The starting design is a nanobody modelled against a largely helical face of its target, an HPt domain-containing protein from Gammaproteobacteria.

Target sequence: MNAVMKVIDKDLALQRAGGNAQLAAELFTMLLRELPQQRAGIEAALAAGDYPALQHLVHKLNGSATYCGVPALKAAADSLESALKRGETGVAVSGVATIVEEIERVLRQAA

Starting nanobody: DVQLVESGGGLVQPGGSLRLSCAASESISSDIPMAWYRQGPGEQRELVAVIFEYDSTLYADSVKGRFTISRDNAKNMVYLLMSNLRPEDTAVYYCNRLPGKPWGQGTQVTVSS

Folding the sequences together gives this model.
């Protein structure tokens, strides 16, 4: 059976919050409210070819996504950040497309 | 256990600014998230701002654009810079690591004309 990464994983969010369900929910809600702006910033950095800005924005998303129960989005952010750290800017278009898709999946599933 | 002590609160007029400080009794690893919470009169404690590793931050919608969380790991300090304060920001403010217990005394912020 294929292990498909969850879009939203409430058990993971609870684990990252040390078993505090209210904290887990608050962190997730805060991330949800930030995601449209983060998506826009990432898309703009890519369109400008500003790879240092793109790396910075993806780095910030990667950090907060770690704690908010969004494993598919976290994996996408981690993958692109790693490639950008290695100077592999040739994957930026496809990496951003994946991040944008995962952001949209989180936003749709949370609605 | 790490002791966390909040300070910097006070009485301020609407539109004013304050910087809250959170002093840790010992070094906290930079990959441990730190947070500010607040509890207004008769209200439940709410999460206000979080700083994660690499200084990634998240904010409650009610304070976004007005509050800034930061940390100085060399000084074992976490800060909350609050600007353009409003009466609804009146609360006791607490800092803590993720997850947060036990709570300290907090620091009172009162925004009143």
């Amino acid at each position: 059976m294929n292990a498909v990464m969850k879009v939203i994983d409430k058990d993971l969010a609870l684990q990252r919050a040390g078993g505090n369900a209210q904290l887990a929910a608050e962190l997730f809600t805060m991330l949800l409210r930030e995601l449209p702006q983060q998506r826009a910033g990432i898309e703009a950095a890519l369109a400008a070819g500003d790879y240092p800005a793109l790396q910075h924005l993806v780095h910030k998303l990667n950090g907060s996504a770690t704690y908010c129960g969004v494993p598919a989005l976290k994996a996408a952010a981690d993958s692109l950040e790693s490639a950008l750290k290695r100077g592999e800017t040739g994957v930026a278009v496809s990496g951003v497309a994946t991040i944008v898709e995962e952001i949209e999946r989180v936003l749709r599933q949370a609605a | 256990d790490v002791q966390l002590v909040e300070s910097g609160g006070g009485l301020v007029q609407p539109g004013g600014s304050l910087r809250l400080s959170c002093a840790a009794s010992e070094s906290i690893s930079s990959d441990i998230p730190m947070a500010w919470y607040r509890q207004g009169p008769g209200e439940q404690r709410e999460l206000v701002a979080v700083i994660f590793e690499y200084d990634s931050t998240l904010y409650a919608d009610s304070v976004k654009g007005r509050f800034t969380i930061s940390r100085d790991n060399a000084k074992n300090m976490v800060y909350l810079l609050m600007s353009n304060l409003r009466p609804e920001d009146t609360a006791v403010y607490y800092c803590n690591r993720l997850p947060g217990k036990p709570w300290g005394q907090g620091t009172q912020v009162t925004v009143s004309s």

Residues are numbered sequentially along each chain, not by an antibody scheme. All structures and binding changes described here are computational predictions rather than experimental observations.

The nanobody's L47 (framework), V50 and L58 (CDR2) and L98 (CDR3) cover a hydrophobic patch formed by target L23, L27, M30 and L31. Binder P33 and F52 meet target Y67, while Y54 and S56 lie along the target helix bearing H59 and S64. Framework K64 forms a salt bridge with target E34.

Problem: What happens when F52S and Y54H are made together in CDR2?

Solution: The pair is predicted to destabilize the complex greatly. F52 rested against target S64 and Y67, and Y54 against target H59, but the mutant cannot be placed reliably. Lost aromatic packing is a plausible cause, though neither swap can be singled out. The starting sequence remains the working design.

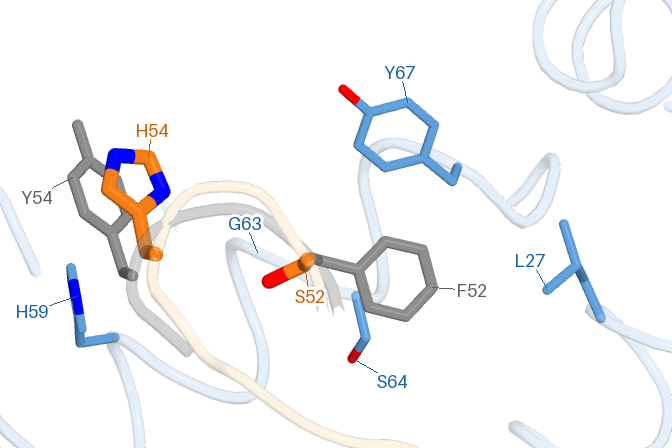
F52S and Y54H are overlaid on the earlier pose near target H59, S64 and Y67, with old side chains gray, new ones orange and target residues blue. Throughout, dashed lines are the polar contacts of just the one model drawn; only those that persist from model to model count as bonds in the text.

Problem: How does L58R in CDR2 affect the complex?

Solution: It is predicted to be strongly destabilizing and is dropped. Leucine lay against target M30, L31, E34 and S64; with arginine, no dependable binding mode emerges. Despite the acidic E34 nearby, this site probably needs a nonpolar side chain.

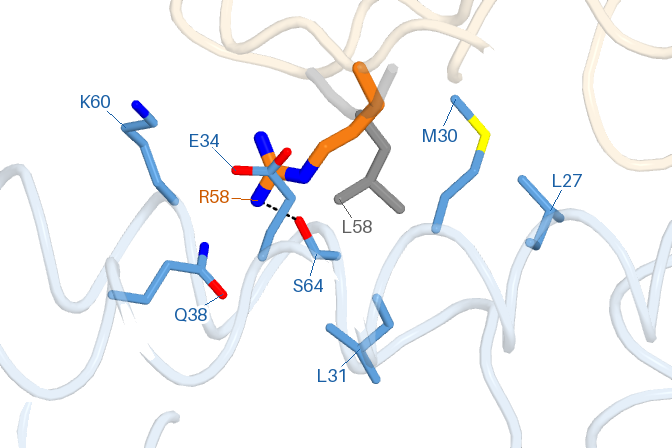
L58R is shown among target M30, L31, E34 and S64.

Problem: What follows from pairing Y59A in CDR2 with P99T in CDR3?

Solution: This mutant is predicted to stabilize the complex and becomes the working design. Position 59 only grazes target M30, before and after. Threonine keeps proline's contact with target G18 and also reaches A17. That added packing may help, but the contribution of each swap is unknown.

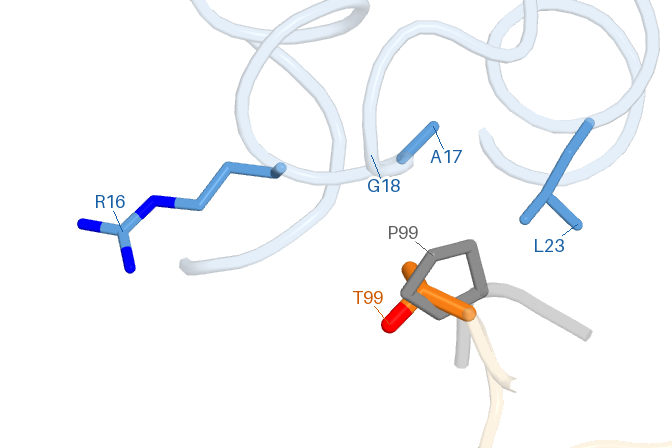
P99T is shown beside target A17 and G18.

Problem: What does T99A do at the same CDR3 position?

Solution: It is predicted to stabilize the complex further and is carried forward. Alanine still touches target A17 but leaves G18. Elsewhere, the backbones of binder R45 and L47 gain hydrogen bonds to target Q22 and E26, respectively. The smaller residue may let the framework settle closer, outweighing two apparent costs: binder E46 approaches the like-charged target E26, and binder S56 loses its packing against target G63.

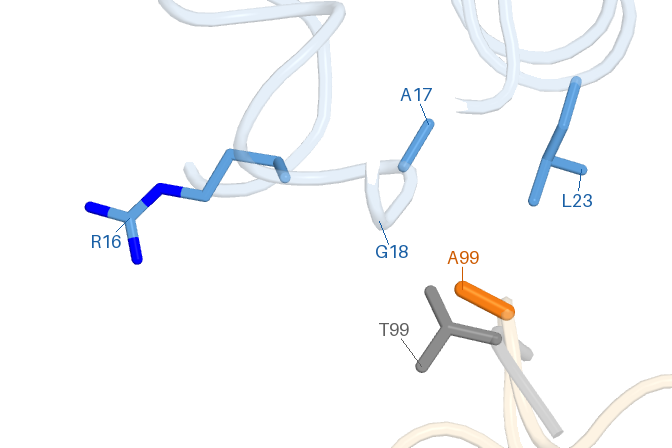
T99A is shown with target R16, A17, G18 and L23.

Problem: How does the working design respond to A99F?

Solution: The swap is predicted to destabilize the complex severely, so alanine stays. Phenylalanine touches target G18 as well as A17, but binder R45 loses its hydrogen bond to target Q22, and binder L47 parts from target L23. The like-charge approach also disappears, suggesting that the bulky ring props the framework away from the target.

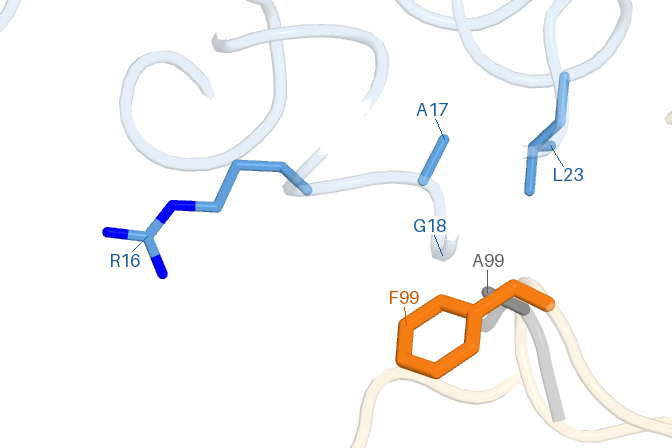
A99F is shown next to target A17, G18 and L23.

Problem: What is the effect of F52R in CDR2?

Solution: It is predicted to destabilize the complex greatly and is set aside. Phenylalanine lay against target S64 and Y67, whereas arginine meets target M30 and forms a salt bridge with E34. The nanobody shifts, and its R45, L47 and S56 lose their interactions with target Q22, L27 and K60, respectively. The salt bridge apparently cannot repay that disruption.

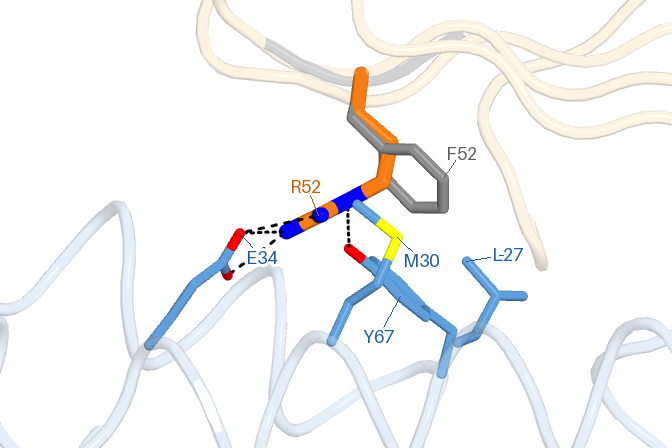
F52R is shown near target M30, E34 and Y67, with the old binder laid onto the new pose.

Problem: What comes of combining V50Y in CDR2 with L98F in CDR3?

Solution: Together they are predicted to stabilize the complex, and both enter the working design. Y50 packs against target L27, which valine only brushed. F98 retains leucine's contacts with target L23, L27 and Y67 and adds A17. Binder Y37 now meets target L23, binder S56 regains target G63, and binder F52 trades target S64 for T66. The rings likely fill the hydrophobic interface more completely, although their shares cannot be separated.

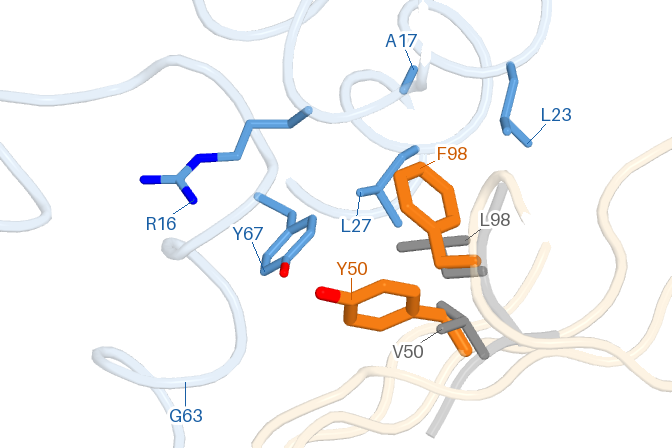
V50Y and L98F are shown with target A17, L23, L27 and Y67.

Problem: How does L58R fare in this new background?

Solution: Again it is predicted to destabilize the complex sharply, and leucine is kept. L58 now touches target L27 in addition to M30, L31, E34 and S64, while the mutant's placement is uncertain. The repeated result supports the idea that a charge is poorly tolerated on this patch.

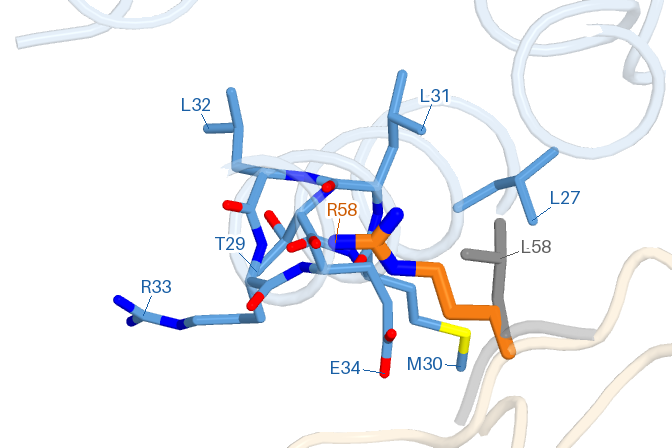
L58R is overlaid on the earlier pose near target L27, M30, L31 and E34.

Problem: What happens with D31I in CDR1 plus F98W in CDR3?

Solution: The combination is predicted to destabilize the complex heavily and is discarded. D31 makes only glancing contact with target Y67, whereas F98 sits among target A17, L23, L27 and Y67. Tryptophan might crowd that space, but the mutant has no trustworthy pose, and this pair alone cannot assign blame.

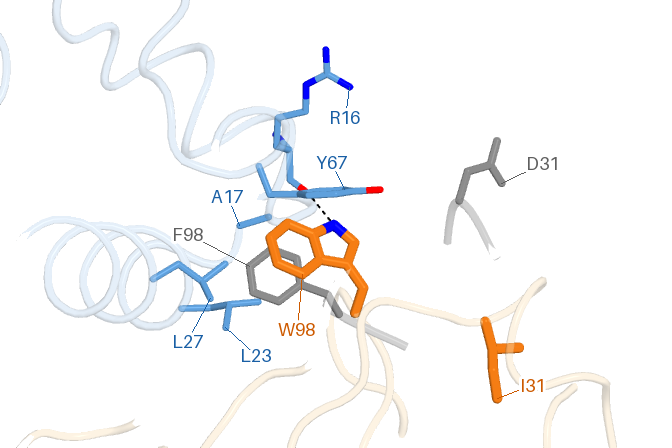
D31I and F98W are shown with target A17, L23, L27 and Y67.

Problem: What does P33K in CDR1 do?

Solution: The model predicts that it greatly destabilizes the complex, so proline remains. P33 leans on target Y67, and no clear docking is found with lysine. A flexible, charged chain probably replaces neither proline's compact packing surface nor its restraint on the backbone.

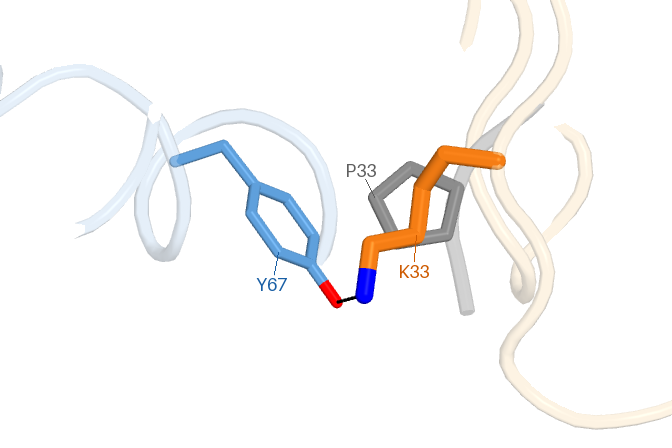
P33K is shown beside target Y67.

Problem: What is the result of removing a hydroxyl group with Y50F?

Solution: The swap is predicted to leave the complex about as stable as before, and the working design keeps tyrosine. Both rings contact target L27, and phenylalanine also touches target Y67 without evident benefit. The hydroxyl therefore seems dispensable.

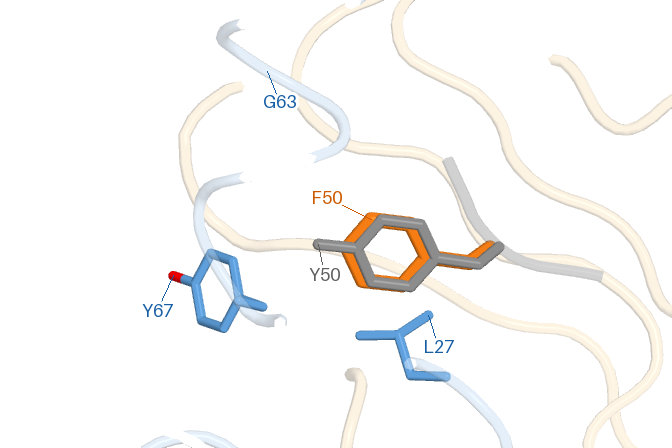
Y50F is shown near target L27, G63 and Y67.

Problem: How does F98W behave on its own?

Solution: It is predicted to destabilize the complex strongly even without D31I, and is rejected. Phenylalanine's fit against target A17, L23, L27 and Y67 gives way to an unresolved binding mode. Since leucine and phenylalanine are both accommodated, the larger indole probably exceeds the available room.

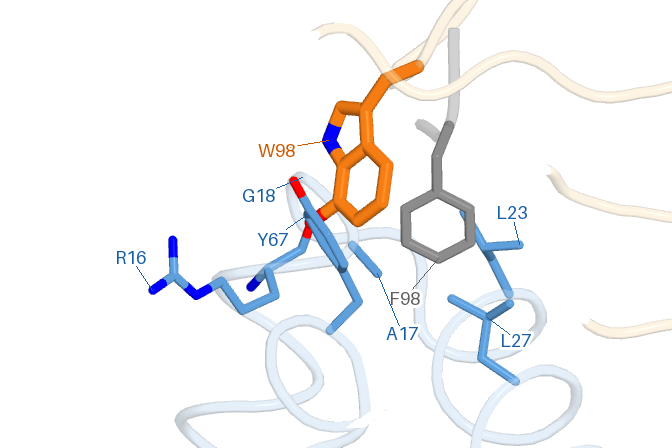
F98W is shown among target A17, L23, L27 and Y67.

Problem: What does D55G in CDR2 mean for the complex?

Solution: A large destabilization is predicted, and aspartate stays. D55 hydrogen-bonds to target H59, whereas the glycine mutant cannot be positioned with confidence. Loss of that bond, extra loop flexibility or both could be responsible.

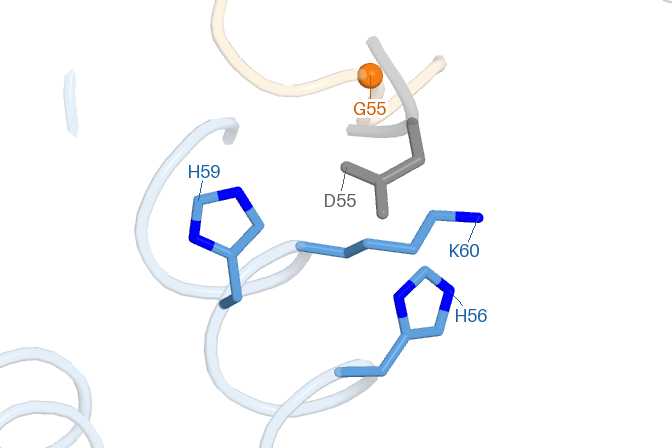
D55G is shown with target H56, H59 and K60.

Problem: How does the neighbouring swap S56R turn out?

Solution: It is predicted to destabilize the complex severely and is not adopted. Serine nestles against target G63, where the lack of a side chain allows a close approach to the helix. Arginine is probably too long for that gap, though the model gives no firm arrangement to inspect.

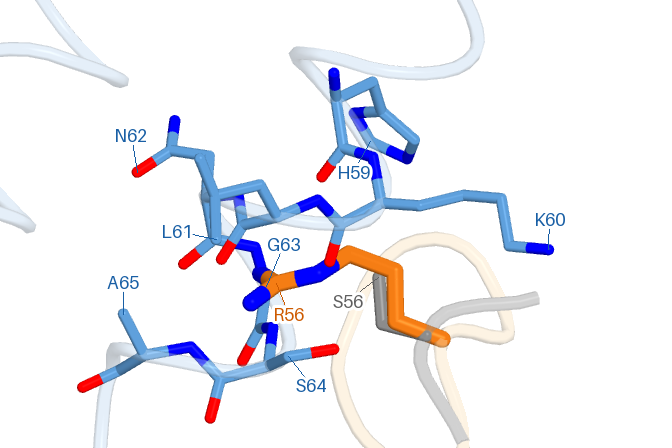
S56R is overlaid on the earlier pose near target K60, G63 and S64.

Problem: What happens when P33Y puts an aromatic residue in CDR1?

Solution: This mutant is predicted to destabilize the complex greatly, and proline is retained. Tyrosine could in principle stack with target Y67, proline's partner, but no credible pose results. As lysine also fares badly, the position seems to depend on proline's small size or backbone shape.

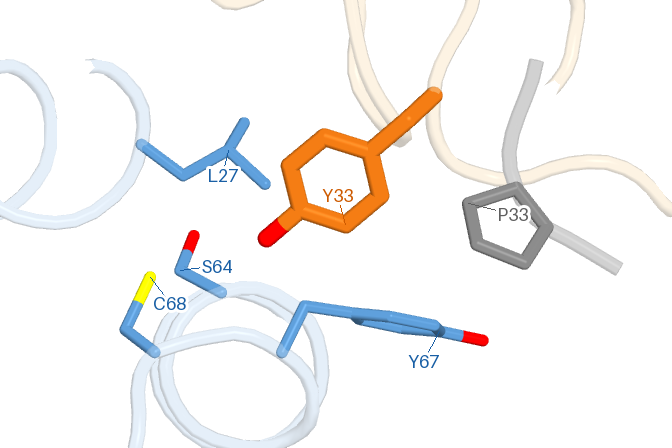
P33Y is shown with target L27, S64, Y67 and C68.

Problem: What is the joint effect of F52W and F98Q?

Solution: They are predicted to destabilize the complex sharply, leaving the working design unchanged. F52 covered target G63, T66 and Y67, and F98 covered target A17, L23, L27 and Y67; the new contacts cannot be assigned reliably. Tryptophan may be too bulky, glutamine too polar, or both.

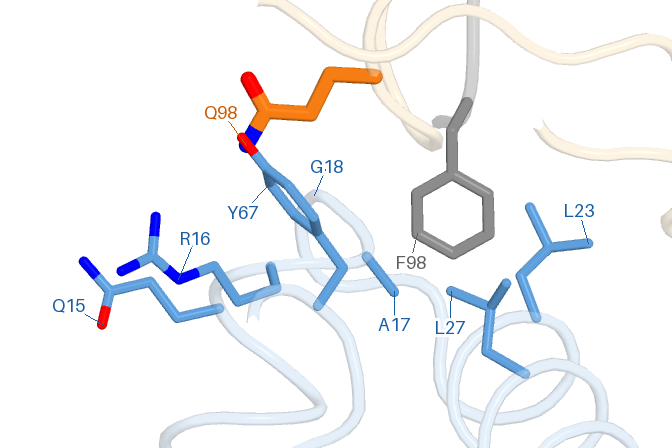
F98Q is shown near target A17, L23, L27 and Y67.

The best design overall carries V50Y, Y59A, L98F and P99A relative to the start. It is predicted to form a far more stable complex, with a confidently modelled interface.

Final nanobody: DVQLVESGGGLVQPGGSLRLSCAASESISSDIPMAWYRQGPGEQRELVAYIFEYDSTLAADSVKGRFTISRDNAKNMVYLLMSNLRPEDTAVYYCNRFAGKPWGQGTQVTVSS

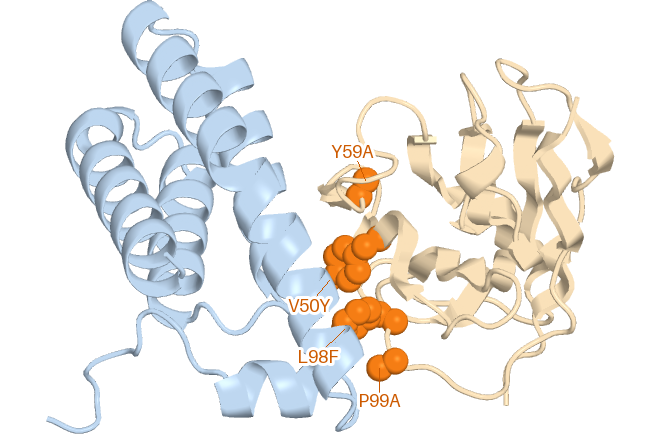
The whole final complex is shown with the target pale blue, the binder pale orange and the side chains that differ from the start as orange spheres.

For this target, the predictions favor a binder that covers the patch from target L23 to L31 with well-fitted hydrophobic side chains: leucines at 47 and 58, tyrosine or phenylalanine at 50, and phenylalanine at 98. They favor P33 and F52 around target Y67, and small residues where the binder comes close, with S56 facing target G63 and A99 facing target A17. Polar links surround this core, from binder D55 to target H59, from binder K64 to target E34, and from the framework backbone to target Q22 and E26.

The predictions argue against long, positively charged side chains at binder positions 33, 52, 56 and 58, and against glycine at 55. Extra bulk is favored only where there appears to be room for it, so tyrosine at 33, tryptophan at 98 and phenylalanine at 99 are best avoided.